Reading the interface of a minibinder against a RelE/ParE family toxin

An arginine on one of the target's helices stood out at this site, offering a binder both a long stalk to lean on and a charged tip to pair with. The target was a type II toxin-antitoxin system RelE/ParE family toxin from Rhodobacterales, possibly just one domain of it. Every structure and binding outcome here was predicted from a model of the interface, and none was measured.

Target sequence: MPTVPAALNDLDAIWDRTLRIWSVVQAETYIRAIASDMSLLVRHPEIARERVEIRPPVRVYRSGSHLILYRIEDSWLEVLRIVHARQNWTAYLNE

Starting binder, 71 residues: QSVSIFELMLHILARMAKRFPEFREKLSSRALDLFERFENGEIRGPLSREDVREIYESHDLLMALEEEERQ

The binder's opening residues made backbone hydrogen bonds to target A6, L77 and V79. Its helix 1 laid I5, F6, L8, M9 and I12 along a mostly hydrophobic surface around target L11, M38 and V42, while H11 and R15 reached target D12. From helix 4, binder L62, M63 and E66 gathered around that arginine, target R32.

What L8->Q with R15->Q did, basically, was sharply reduce predicted binding. Binder L8 had nestled among target A7, L8, L11, M38 and V79, and R15 had formed salt bridges with target D12 and D16. The variant could not be placed reliably, so its new contacts were unknown. Burying a polar amide or losing the charge could each have hurt. The starting design remained the running best.

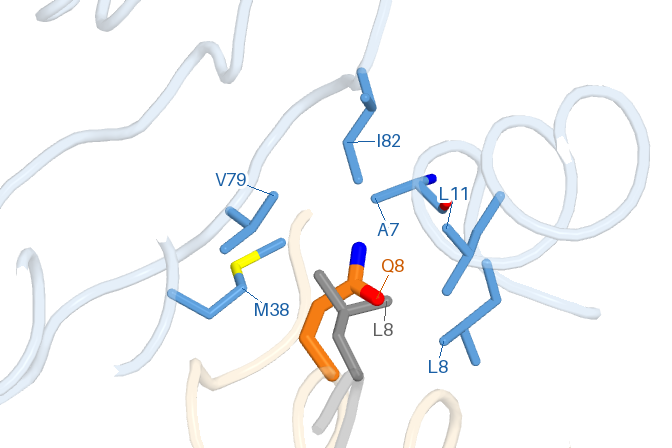
Binder L8->Q, with the old side chain gray, the new one orange, and target A7, L8, L11, M38, V79 and I82 blue. Only one of the repeated predictions is pictured each time, with dashes for its possible hydrogen bonds; the description keeps to bonds found in a majority of the models.

In silico, the affinity of the R19->W plus H59->W variant fell far below the running best. Binder position 19 moved from target L19 to W15, while W59 kept the contact with target A35 and added a hydrogen bond to S39. However, binder I5, M9 and H11 each lost some packing, so the bulky rings may have unsettled helix 1. Neither was kept.

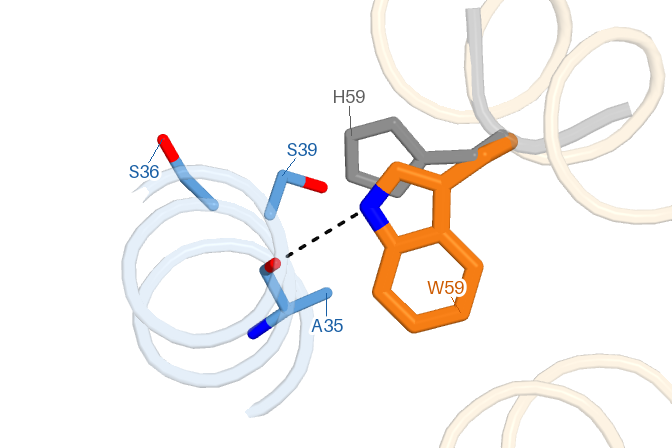
Binder H59->W beside target A35, S36 and S39.

The variant with I5->V and F6->I was predicted to lose affinity and was dropped. Valine retained the backbone hydrogen bond to target L77 but no longer reached L41 or V79. Isoleucine lost the hold that F6 had on target V42 and W76. Both replacements were probably too short, though their effects could not be separated.

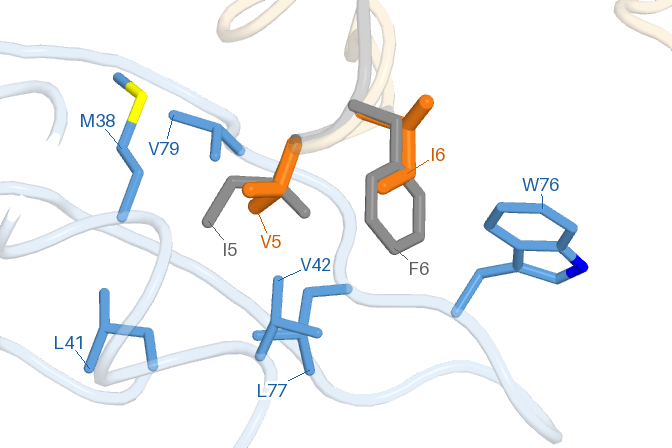
Binder I5->V and F6->I with target M38, L41, V42, W76, L77 and V79.

On its own, L8->F cut predicted binding heavily and was discarded. No dependable bound arrangement emerged for the variant. Since phenylalanine is also hydrophobic, the likely trouble was shape, with the space around target L11, M38 and V79 suiting a branched leucine better than a rigid ring.

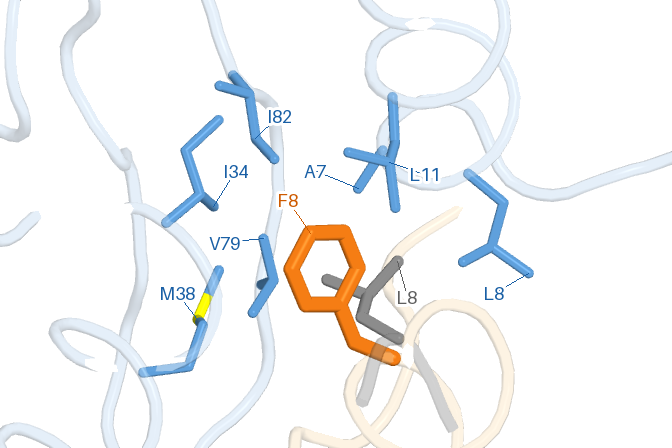
Binder L8->F among target A7, L8, L11, I34, M38, V79 and I82.

The M9->R variant's computed affinity was on par with the running best, so methionine stayed. Arginine lay against target M38 and S39 just as methionine had, suggesting that its long aliphatic stalk could do the same job and that this position tolerated a charged tip.

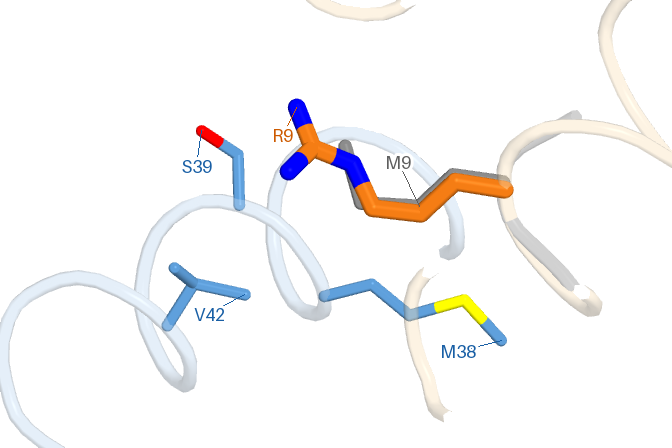
Binder M9->R next to target M38, S39 and V42.

The Q1->N plus Y56->W variant was predicted to gain affinity and became the running best. Binder Y56 had only grazed target S39 and V42, whereas the larger tryptophan settled against both, and binder H59 picked up a hydrogen bond to target S39. Position 1 lost its backbone hydrogen bond to target A6 in this model. Fuller packing from helix 4 was a plausible explanation, but neither change was tested alone.

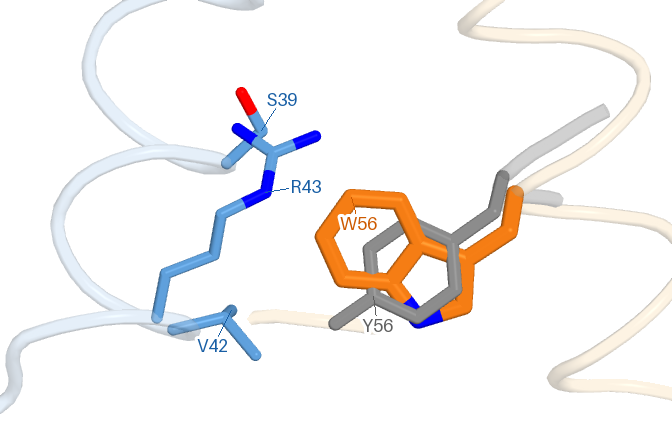
Binder Y56->W alongside target S39, V42 and R43.

What F6->K with M9->L did was weaken modelled binding, and neither was carried forward. Lysine merely brushed target V42, where the ring had covered V42 and W76. Leucine at position 9 touched target A35 instead of M38 and S39. Either loss of the old packing could have accounted for the decline.

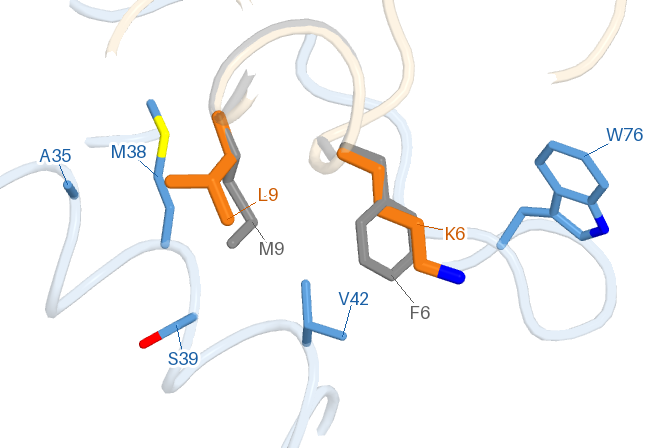
Binder F6->K and M9->L with target A35, M38, S39, V42 and W76.

With F6->L and R70->P, affinity declined in silico and the running best stood. Leucine made no lasting contact with target V42 or W76, hinting that hydrophobicity alone could not replace the ring. Binder position 70 had no stable target contact before or after, although proline may have disturbed the end of helix 4.

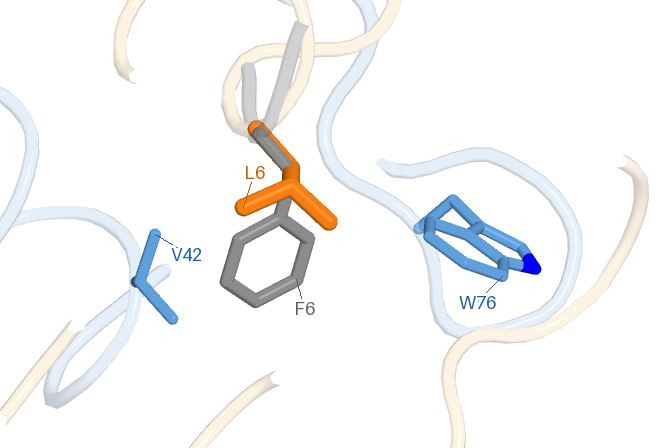
Binder F6->L near target V42 and W76.

The L8->W plus R15->F variant was expected to lose a great deal of affinity and was set aside. It gave no trustworthy pose to inspect. Tryptophan probably overfilled the space leucine had occupied, and phenylalanine had no charge to offer target D12 and D16.

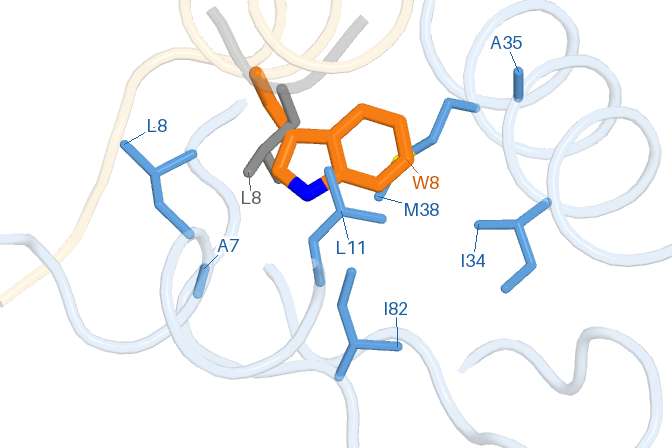
Binder L8->W among target A7, L8, L11, I34, A35, M38 and I82.

Together, M16->A and E66->Q greatly reduced predicted binding and were not kept. Binder M16 had stretched across target W15, E28, I31 and R32, and alanine held on to none of them. Q66 still rested on target R32, as E66 had. The vacated space could have been costly, as could removing a negative charge beside the arginine.

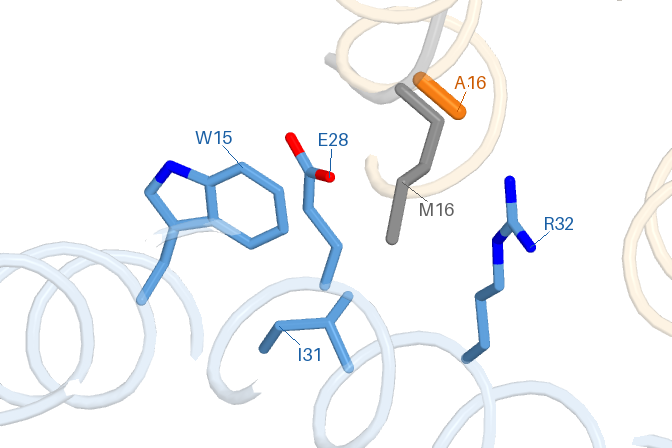
Binder M16->A with target W15, E28, I31 and R32.

In silico, the M63->D variant's affinity dropped far below that of the running best, which stayed in place. Methionine had lain against target R32 and S36, but aspartate made no steady contact, and binder I12 also slipped off target W15 and I31. Despite the nearby arginine, a short acid was apparently no substitute for a long nonpolar side chain.

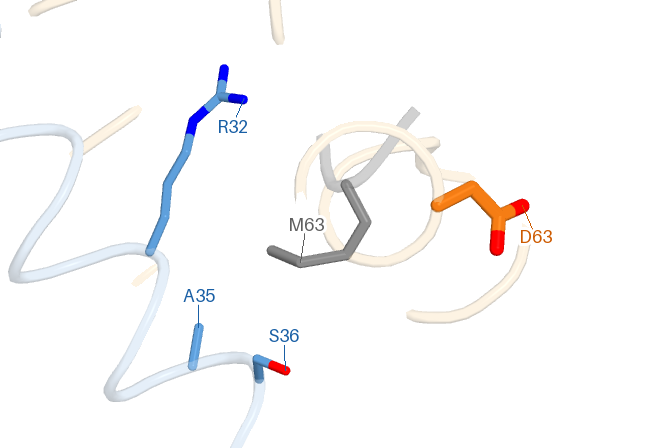
Binder M63->D beside target R32, A35 and S36.

The variant carrying F6->Y and M16->Q was predicted to gain affinity and took over as the running best. Tyrosine preserved the aromatic packing on target V42 and W76. Glutamine gave up methionine's contacts with target W15 and I31, but stayed against R32 and hydrogen bonded to both E28 and R32. An amide can donate to an acid while accepting from an arginine, which may have suited this spot, though the credit belonged to the pair of changes.

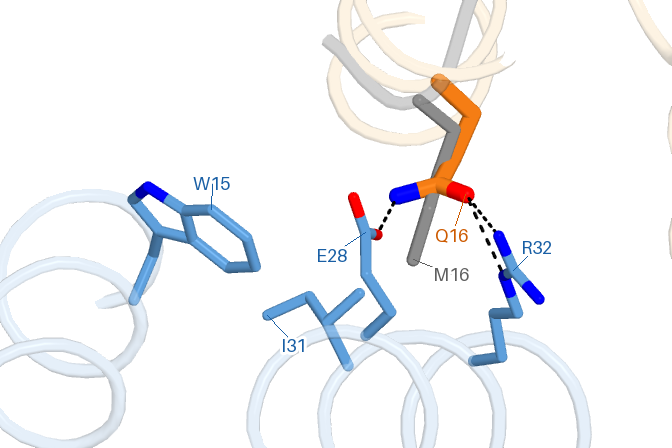
Binder M16->Q with target W15, E28, I31 and R32.

What Q16->R did was lower predicted binding steeply, so glutamine stayed. The new arginine formed a salt bridge with target E28 but lost glutamine's grip on R32, and binder F20 and L62 came away from R32 too. A positive charge so near the target's arginine probably cost more than the salt bridge returned.

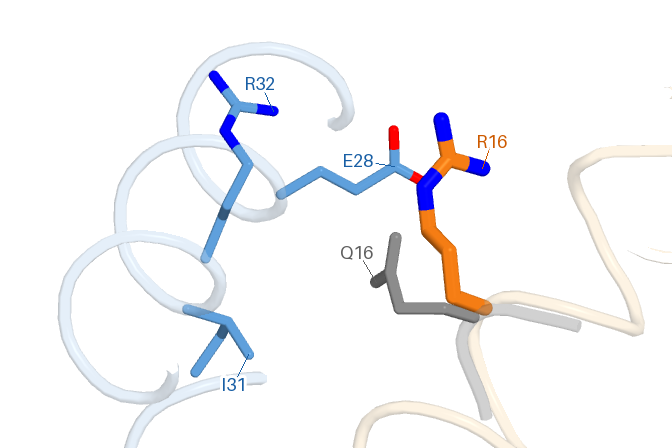
Binder Q16->R near target E28, I31 and R32.

For the N1->G plus V3->L variant, computed affinity fell far short of the running best, and both changes were dropped. Binder N1 had by then recovered the backbone hydrogen bond to target A6, whereas glycine only skimmed P5. Leucine kept valine's contacts with target P5 and V79 and added target L8. A floppier terminus may have contributed, but the contacts did not explain so large a loss.

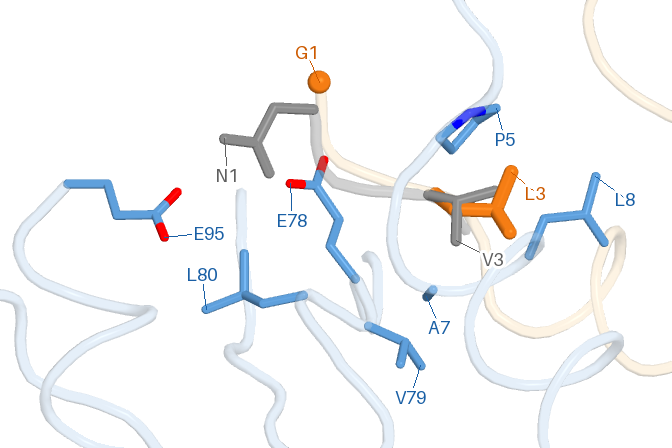
Binder N1->G and V3->L with target residues including P5, A7, L8 and V79.

The F20->Y variant was expected to bind more tightly and became the running best. Both rings leaned on target R32, and binder M63 regained its own contact with that residue. The added hydroxyl showed no hydrogen bond to the target, so a better fit around the arginine was only a tentative explanation.

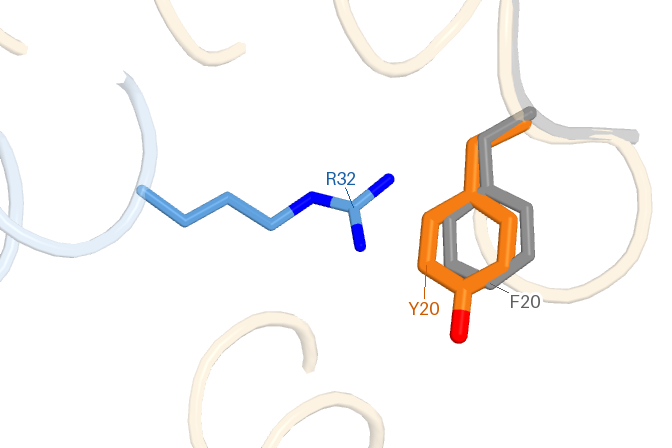
Binder F20->Y next to target R32.

Combining H59->W with M63->D reduced modelled binding by a wide margin, leaving the running best unchanged. Tryptophan still touched target A35 and S39 but lacked histidine's hydrogen bond to S39, and aspartate again let go of target R32 and S36. Because M63->D had already done badly alone, this said little about the tryptophan.

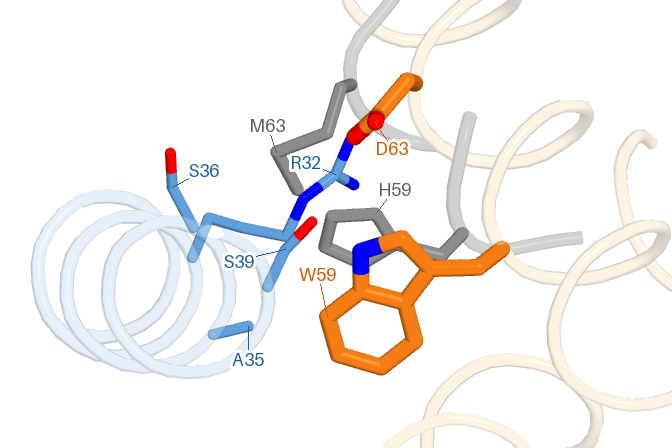
Binder H59->W and M63->D with target R32, A35, S36 and S39.

In silico, the Y20->G plus E66->D variant's affinity declined, and it was passed over. Aspartate maintained the packing and salt bridge that E66 made with target R32 in the running best. Glycine removed the ring from R32, and binder Q16 lost its hydrogen bond to target E28. Those losses could explain the result, though the shorter acid could not be cleared.

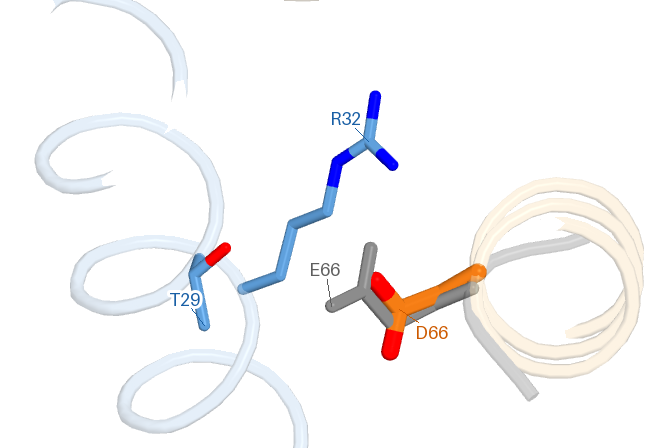
Binder E66->D beside target T29 and R32.

The M63->D plus E66->V variant was predicted to lose much of its affinity and was not adopted. Position 63 once more lost target R32 and S36, while valine touched R32 without glutamate's salt bridge. Helix 4 thus offered the arginine both less packing and less charge pairing, the likely source of the loss.

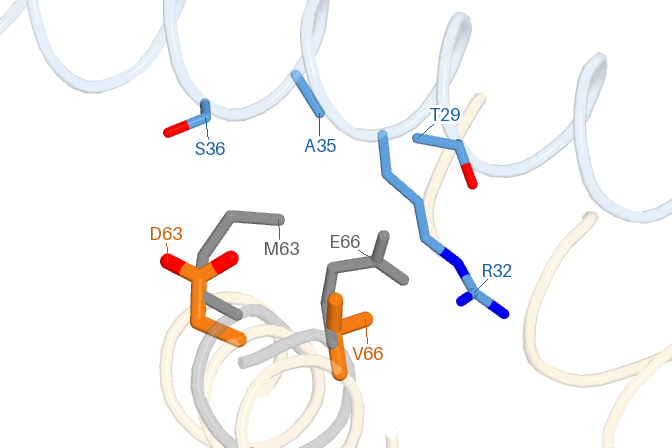
Binder M63->D and E66->V with target T29, R32, A35 and S36.

What Q16->L with R70->Q did, basically, was weaken predicted binding severely, and neither was kept. Leucine rested on target W15 and E28 but could not supply the hydrogen bonds to E28 and R32, and binder M63 also lost its packing. Position 70 again had no lasting target contact. Losing the polar link seemed a reasonable cause, although it was not isolated.

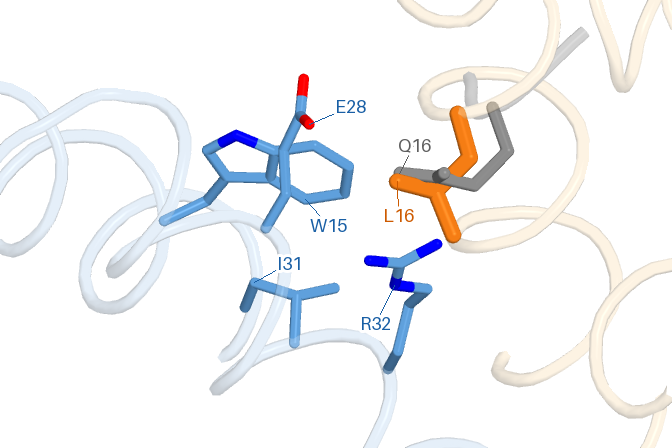
Binder Q16->L with target W15, E28, I31 and R32.

The best design overall carried Q1->N, F6->Y, M16->Q, F20->Y and Y56->W. It had a confidently modelled interface and was predicted to bind far better than the start.

Final sequence: NSVSIYELMLHILARQAKRYPEFREKLSSRALDLFERFENGEIRGPLSREDVREIWESHDLLMALEEEERQ

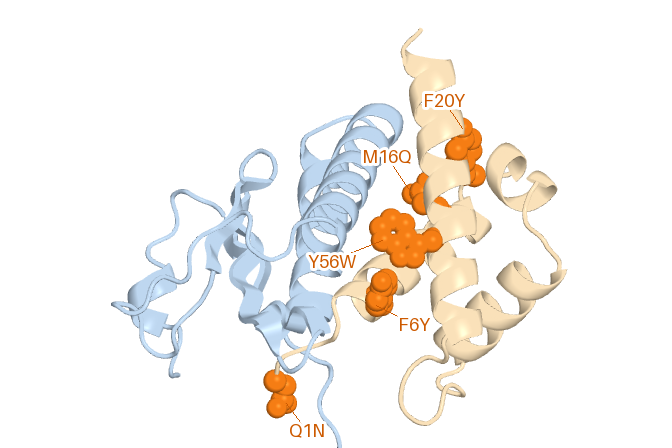
The whole final complex, with the target pale blue, the binder pale orange and side chains that differ from the start as orange spheres.

On the hydrophobic side of the site, the predictions favored backbone hydrogen bonds from binder V3 and I5 to target V79 and L77, with I5, L8 and I12 packed around target M38. Position 8 did best as leucine, position 6 as an aromatic ring on target V42 and W76, and position 9 as a long chain, either methionine or arginine. Binder H11 and R15 supplied polar partners for target D12, and the best design covered target S39 with W56 and H59.

Around target R32, the predictions favored a mix of packing and polar contacts: glutamine at binder position 16 linking it to target E28, tyrosine at 20, nonpolar L62 and M63 alongside, and glutamates at 66 and 69 for its charge. The clearest things to avoid were a bulky ring at 8, arginine at 16 and aspartate at 63, each tested alone. Paired changes also argued against a polar residue at 8, losing the ring at 6 or 20, and trimming the side chain at 5 or 16.